Engineer: The target is UPF0237 protein GT601_13760 from Acidaminobacter sp., possibly just one domain of it.

Target sequence: MGAIQLKAVITVLGKDRPGIIAKIATALYEREVNIDDISQTIMQGLFTMVMIVDLGKLNTNIEELQAKMQEVENELGMQIRVKREEVFTAMHQI

Starting nanobody, numbered sequentially along its chain: QVQLQESGGGLVQAGGSLRLSCAASGSVSGIIAMGWYRQAPGKQREFVAISFRRSDHYAGSVKGRFTISRDNAKNTVYLQMNSLEPEDTAVYYCNVILRSGEYWGQGTQVTVSA

Co-folded model of the target and the binder:
């Protein structure tokens, strides 16, 4: 049986503050999400991070991961978006 | 203000190739990443490919068939799509991530007929 490799792009944008990377990486670690690549910059107090992640071993579901990222977004006052590879049919759209 | 101009979509038979282009203009200093996403009828927008740093990353469904590339002097990203299948039919969207925010193109239609 072959596993479908699932990739997502996570973006984090907003005002720089302590603990951004730690909170996001911990949430990903707890869900067995691997970080395949990462770029982070800080320019004049603006924090920008892009992460390529592998969801193939995710121990929850996409909705729970999105909810957790929303929770972190609210706690940090950051914009966090999870942009993923779609794996299933149109009935998930309705 | 950033403007994204996509081009290169169209109708192609299965097995064919297309090359998409997306040029970013306006206040475009500090581009971190440029990439492609797609949305088929009745589906959510999905990741296809992204170029940032010195790396390219692909969705599993397109790896080996699609190649992303970037011309930094022109602030332009390309998607070479080979061995196209009907399942690749979608509106393809350019995405650019700058220090100042994230920007999306209006999309270009790719239709792959059997």
């Amino acid at each position: 049986m072959g596993a479908i490799q699932l990739k997502a792009v996570i973006t984090v944008l907003g005002k720089d503050r302590p603990g951004i990377i730690a909170k996001i990486a911990t949430a990903l670690y707890e869900r067995e999400v691997n970080i395949d690549d990462i770029s982070q910059t800080i320019m004049q107090g603006l924090f920008t991070m892009v992460m390529i992640v592998d969801l193939g071993k995710l121990n929850t579901n996409i909705e729970e991961l999105q909810a957790k990222m929303q929770e972190v977004e609210n706690e940090l006052g950051m914009q966090i978006r999870v942009k993923r590879e779609e794996v299933f049919t149109a009935m998930h759209q309705i | 203000q950033v403007q994204l101009q996509e081009s290169g979509g169209g109708l192609v038979q299965a097995g064919g190739s297309l090359r998409l282009s997306c040029a970013a203009s306006g206040s475009v200093s500090g581009i971190i990443a440029m990439g492609w996403y797609r949305q088929a009828p009745g589906k959510q927008r999905e990741f296809v490919a992204i170029s940032f740093r010195r790396s390219d990353h692909y969705a599993g469904s397109v790896k080996g068939r699609f190649t992303i590339s970037r011309d930094n002097a022109k602030n332009t990203v390309y998607l070479q799509m080979n061995s196209l299948e009907p399942e690749d039919t979608a509106v393809y969207y350019c995405n650019v991530i700058l220090r100042s925010g994230e920007y999306w193109g209006q999309g270009t239609q790719v239709t792959v007929s059997a």

Where is the site?

Analyst: On the target's strands, where hydrophobic Val9, Val50 and Ile52 lie among polar Asp37, Ser39 and Lys83, and on a loop carrying Glu85. All structures and binding effects here are computed, not measured, and may be mistaken.

Engineer: The first variant has F52L in CDR2 and I97V in CDR3. Both old side chains touch target Val50, and Phe52 also covers Asp37 to Ser39 and Ile52. Is the pair predicted to be beneficial?

Analyst: Yes, and it becomes the baseline. Leu52 keeps all but target Ile38, and Val97 adds Thr11. Binder Ile32 gains a backbone hydrogen bond to target Ser39, though binder Arg53 loses its salt bridge to Asp37. Smaller side chains may let the surfaces settle together.

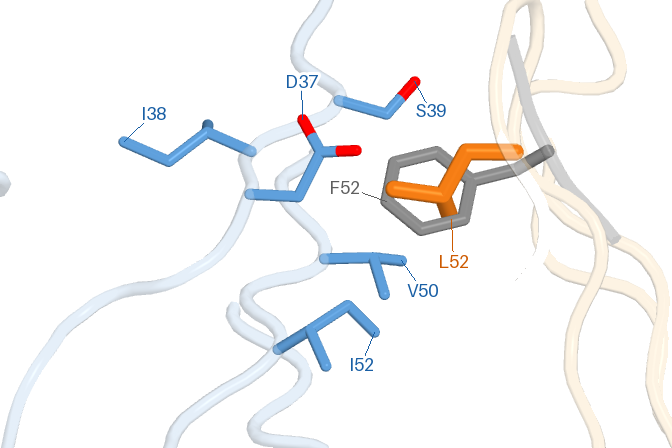
F52L beside target Asp37, Ser39, Val50 and Ile52, with the old side chain gray, the new orange and target residues blue. Only one of the repeated predictions is pictured each time, with dashes for its possible hydrogen bonds; some don't hold up in repeat predictions, and the text doesn't count them.

Engineer: Next come L52I and, in CDR3, N95K. Leu52 covers target Val50 and Ile52, while Asn95 grazes Lys83. Do they compromise predicted binding?

Analyst: Yes, severely, leaving no reliable pose. The new lysine may repel target Lys83, or isoleucine's branching may fit poorly.

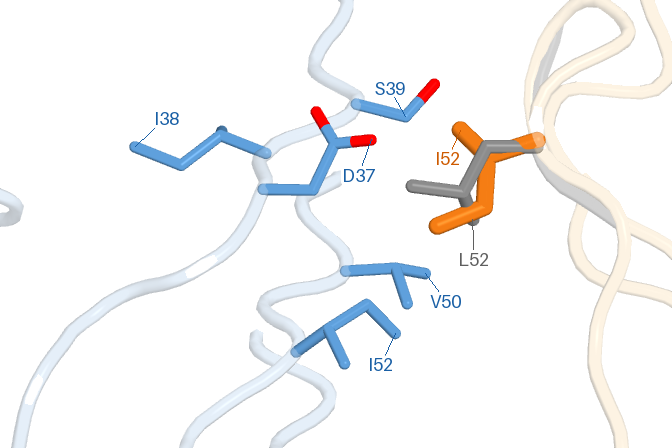
L52I laid onto the baseline pose, near target Asp37, Ser39, Val50 and Ile52.

Engineer: In CDR2, Arg53 brushes target Ser39 to Thr41, and His57 hydrogen-bonds to Asp37 and touches Ile52. Is the R53Y, H57K variant predicted to bind worse?

Analyst: Yes, far worse, with no dependable placement. Lysine could pair with target Asp37, but may lack the ring shape that suits this spot.

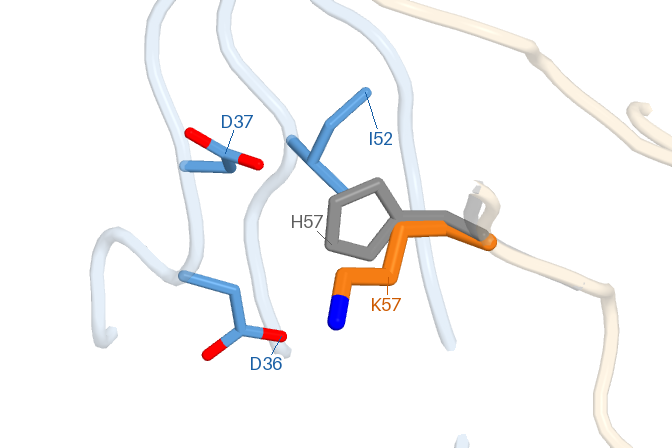
H57K laid onto the baseline pose, near target Asp36, Asp37 and Ile52.

Engineer: Is R53K with V97Y expected to help? Arg53 is peripheral, and Val97 rests on target Thr11 and Val50.

Analyst: No, it is very detrimental. Lys53 skims target Ser39. Tyr97 adds Met49 and a hydrogen bond to Val12's backbone, but binder Ile32 and Phe47 lose contacts, suggesting the ring crowds the interface.

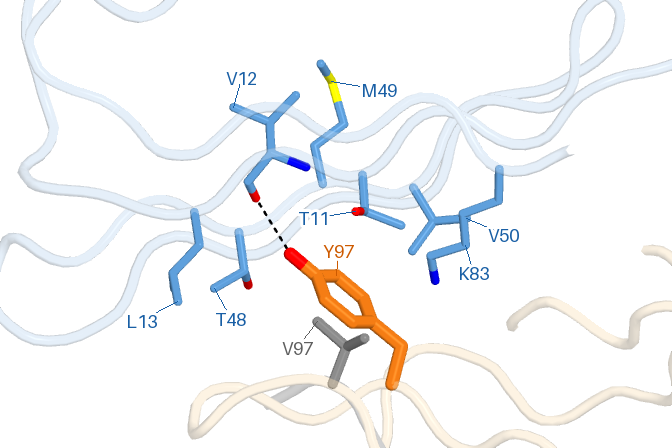
V97Y among target Thr11, Val12, Met49 and Val50.

Engineer: Binder Ile50 lies against target Val9 and Ile52, and Tyr58 just reaches Lys7. Do I50L and Y58V, in CDR2, compromise modelled binding?

Analyst: Yes. Both keep their partners, but binder Val97 loses target Thr11. The contacts explain little beyond that.

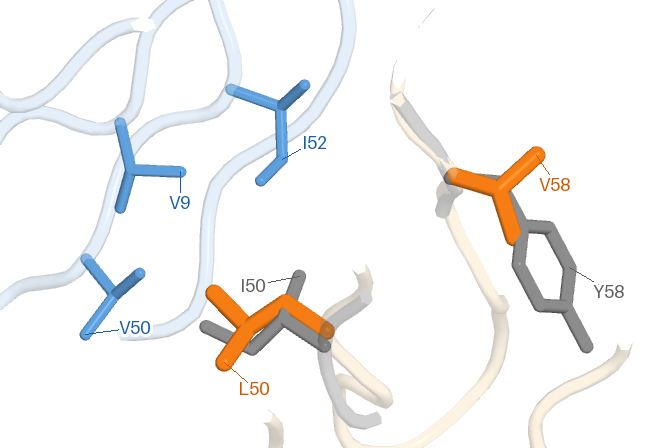
The I50L, Y58V variant near target Val9, Val50 and Ile52.

Engineer: Ser29 in CDR1 has no lasting contact. Arg99 in CDR3 touches target Met43, and its backbone hydrogen-bonds to Thr48. Is the S29D, R99A variant predicted to be worse?

Analyst: No, it's better, and both carry forward. Ala99 keeps those interactions, so the long charged side chain seems dispensable. Asp29 still has no steady partner, and the contacts don't explain the gain.

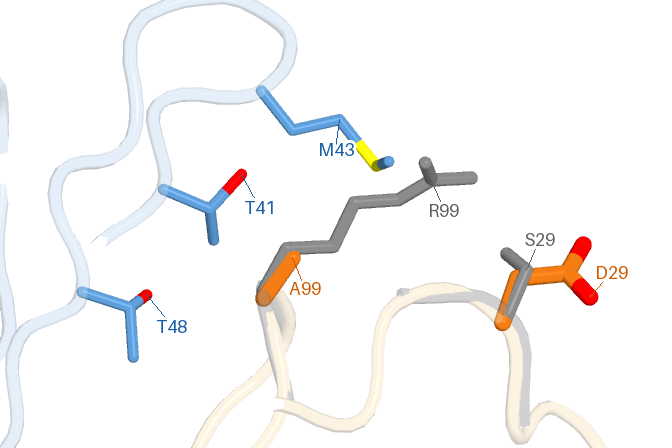
The R99A, S29D variant near target Thr41, Met43 and Thr48.

Engineer: Ile32 in CDR1 touches target Ser39, Thr41 and Thr48 to Val50, while Leu52 meets Asp37, Ser39 and Ile52. Are I32F and L52F beneficial in the prediction?

Analyst: No, detrimental. Phe32 adds target Gln40 but loses the backbone bond to Ser39. Phe52 reaches Val50, while binder Ala33, Ile50 and Val97 lose hydrophobic contacts. The rings may prop the surfaces apart.

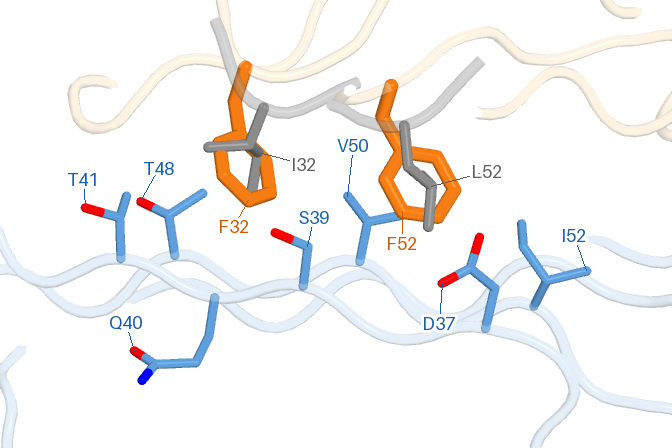
I32F and L52F near target Ser39, Gln40, Val50 and Ile52.

Engineer: Leu52 and His57 both touch target Asp37 and Ile52. Do L52N and H57N compromise predicted binding?

Analyst: Yes, badly, and no convincing pose emerges. Small polar amides probably cover the target's hydrophobic patch poorly.

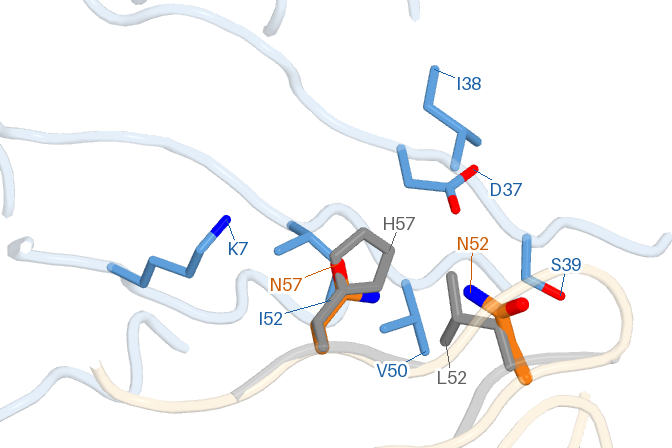
L52N and H57N laid onto the baseline pose, near target Asp37, Val50 and Ile52.

Engineer: R53V and H57L replace the light contact near target Ser39 and the histidine bonded to Asp37. Is that variant expected to be worse?

Analyst: Yes, much worse, and the pose shifts. Val53 grazes target Ser39, while Leu57 touches Lys7 and Ile52 but cannot hydrogen-bond to Asp37, plausibly removing an anchor. Binder Trp104 also loses target Lys83.

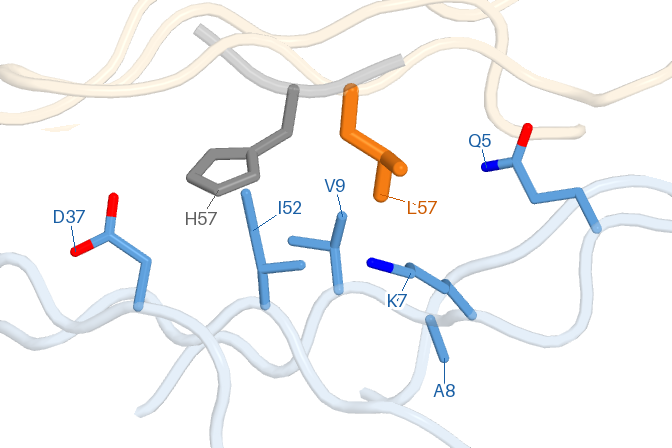
H57L near target Lys7, Asp37 and Ile52.

Engineer: Can I32H with R53P be considered beneficial in the model? Ile32 spans target Ser39 to Val50 across the strands, and Arg53 only skirts Ser39 to Thr41.

Analyst: Yes, and this is the new baseline. His32 gives up target Met49 and Val50, but hydrogen-bonds to both the side chain and backbone of Ser39. Pro53 makes little contact and may stiffen CDR2. Either could account for the gain.

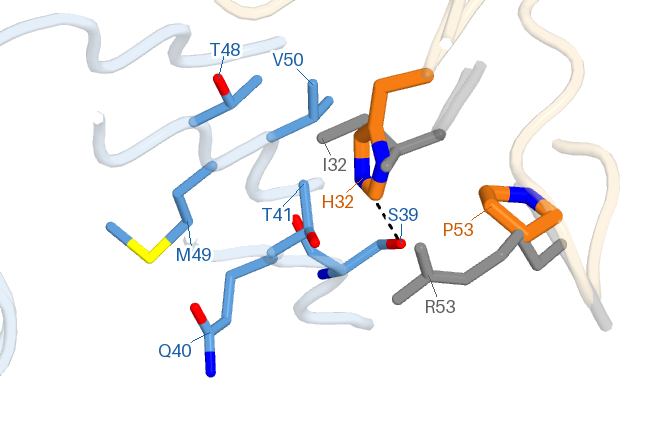
I32H and R53P beside target Ser39, Gln40, Thr41 and Thr48.

Engineer: Ala59 in CDR2 touches target Glu85, and Val97 now sits lightly by Thr11, Leu13, Thr48 and Val50. Do A59N and V97L compromise predicted binding?

Analyst: Yes, greatly. Leu97 presses on target Thr11 and Leu13, but Asn59 loses Glu85, and binder Glu46 lets go of Glu85 and Glu86. The hold on that loop appears to loosen.

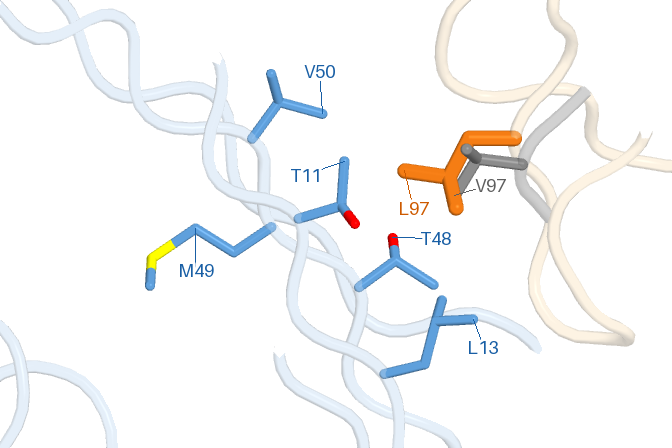
V97L near target Thr11, Leu13 and Val50.

Engineer: Asn95 grazes target Lys83, and CDR3's Leu98 grazes Leu13 and Thr48. Is the N95W, L98I variant predicted to be worse?

Analyst: Yes, by far. Ile98 stays peripheral and Trp95 reaches target Thr11, but framework Phe47 loses its backbone hydrogen bond to target Arg84. Tryptophan's bulk may displace it.

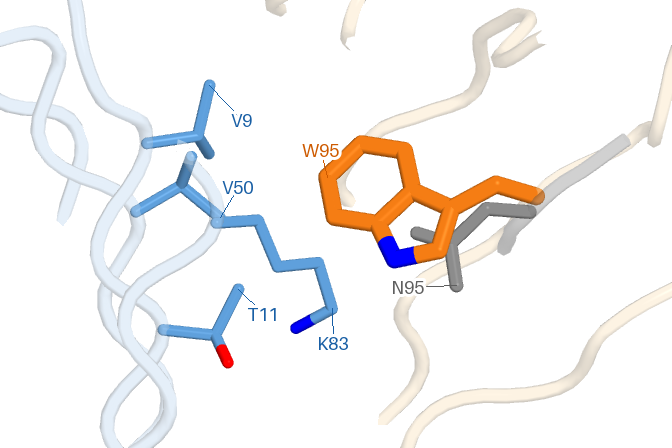
N95W near target Val9, Thr11, Val50 and Lys83.

Engineer: Should H32Y with L98Y help? His32 bonds to target Ser39, and Leu98 lies at the edge by Leu13.

Analyst: No, the predicted loss is large. Tyr32 keeps the bonds to target Ser39 and adds one to Gln40's backbone, while Tyr98 stays marginal. The contacts don't account for this result.

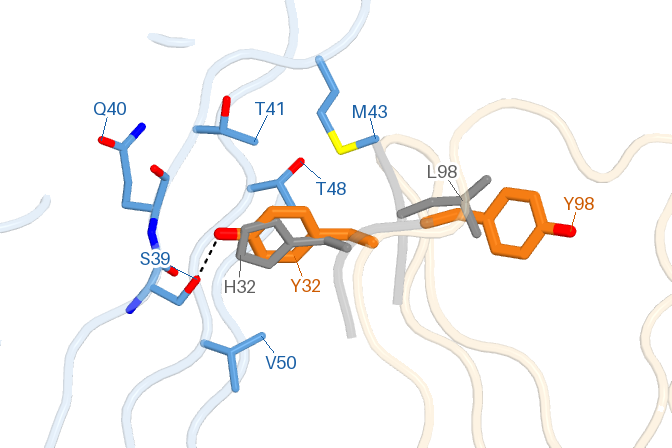
The H32Y, L98Y variant near target Ser39, Gln40, Thr41 and Thr48.

Engineer: In CDR3, Gly101 brushes target Leu13, and Glu102 touches Thr11 and forms a salt bridge with Lys83. Do G101R and E102V compromise modelled binding?

Analyst: Yes, heavily, with no trustworthy pose. Removing the acid and adding a positive charge probably suits the target's Arg81 and Lys83 poorly.

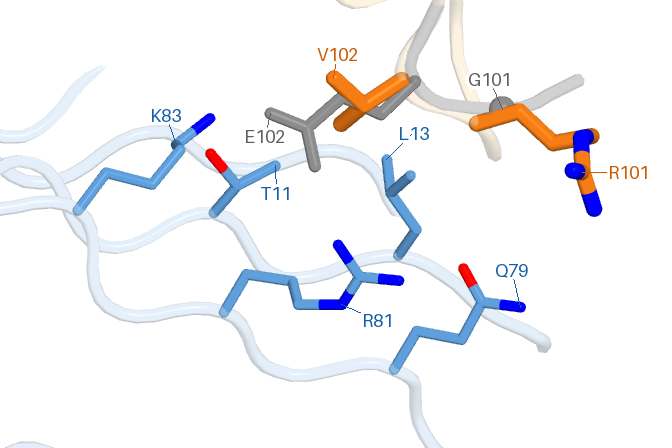
E102V and G101R laid onto the baseline pose, near target Thr11, Arg81 and Lys83.

Engineer: Val97 and Leu98 both lightly touch target Leu13 and Thr48. Is the V97I, L98I variant expected to bind worse?

Analyst: Yes, worse. Ile97 sits more firmly on target Thr11 and Val50, and Ile98 changes little. Added contact brings no predicted gain, perhaps because space is tight.

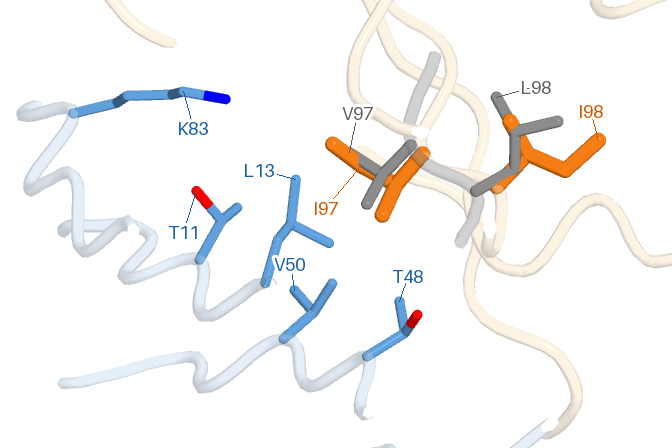
V97I and L98I near target Thr11, Leu13, Thr48 and Val50.

Engineer: Are A59Y and V97E predicted to be beneficial? Ala59 meets target Glu85, and Val97 lies near Thr11 and Val50.

Analyst: No, strongly detrimental. Glu97 hydrogen-bonds to target Thr11 and pairs with Lys83, while Tyr59 leaves Glu85 for Ile52. This is a different pose, suggesting the original cannot accommodate the pair.

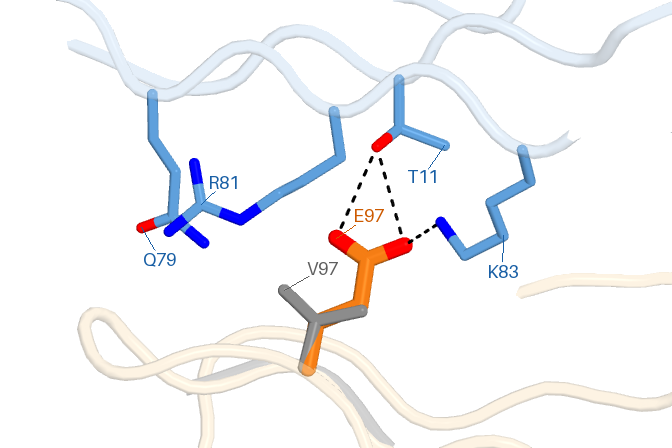
V97E near target Thr11, Arg81 and Lys83, with the old binder laid onto the new pose.

Engineer: Ala99 now touches target Leu46, and Gly101 skims Leu13. Do A99N and G101N compromise predicted binding?

Analyst: Yes, considerably. The pose shifts, leaving the asparagines only faintly touching target Glu30 and Lys23, and binder Trp104 loses target Lys83. The CDR3 loop may need glycine's flexibility.

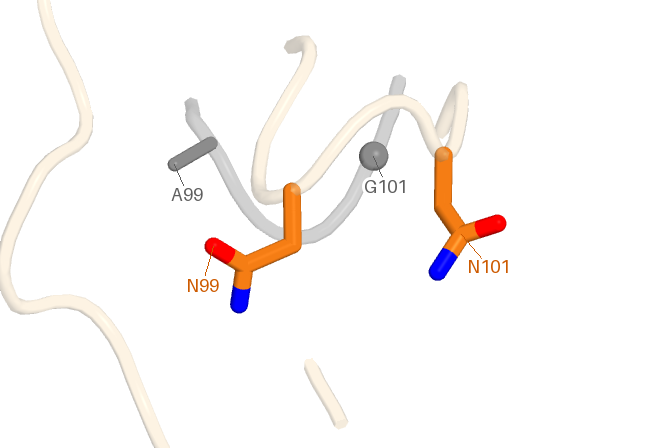
A99N and G101N, with the old binder laid onto the new pose and no target residue close enough to draw.

Engineer: Leu52 touches target Ser39, Val50 and Ile52, and Val97 is close to Thr11. Is the L52I, V97Y variant predicted to be worse?

Analyst: Yes, far worse. The binder's new isoleucine trades target Ile52 for Asp37. Tyr97 again bonds to target Val12's backbone, while binder His32 loses Thr41 and Ala99 loses Leu46. Crowding is again plausible.

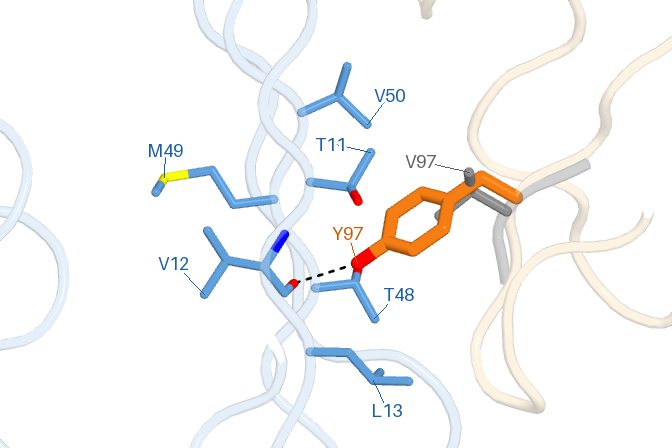
V97Y near target Thr11, Val12 and Val50.

Engineer: Which design is best overall?

Analyst: The one carrying S29D, I32H, F52L, R53P, I97V and R99A. It is predicted to bind far better than the start, with a confidently modelled interface.

Final sequence: QVQLQESGGGLVQAGGSLRLSCAASGSVDGIHAMGWYRQAPGKQREFVAISLPRSDHYAGSVKGRFTISRDNAKNTVYLQMNSLEPEDTAVYYCNVVLASGEYWGQGTQVTVSA

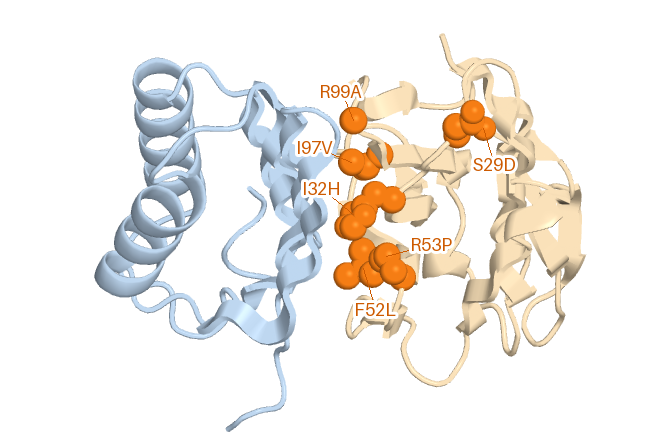
The final complex, target pale blue and binder pale orange, with side chains that differ from the start as orange spheres.

Engineer: What does this target want from a binder?

Analyst: Mutations came in pairs, so individual preferences are inferences. The predictions favor leucine at binder position 52 over target Val50 and Ile52, and small valine at 97. They favor histidines at 32 and 57, hydrogen-bonding to target Ser39 and Asp37, and an acid at 102 facing Lys83. Binder Glu46, Phe47, Gly60 and Ser61 hold target Arg84 to Glu86, largely through backbone hydrogen bonds, with small Ala59 alongside. Neither 53 nor 99 appears to need arginine.

The predictions disfavor bulk at binder positions 59, 95 and 97, larger rings at 32, added positive charge near target Lys83, and replacing binder His57 or Gly101. Extra contacts often accompany a worse prediction, especially when existing anchors are lost.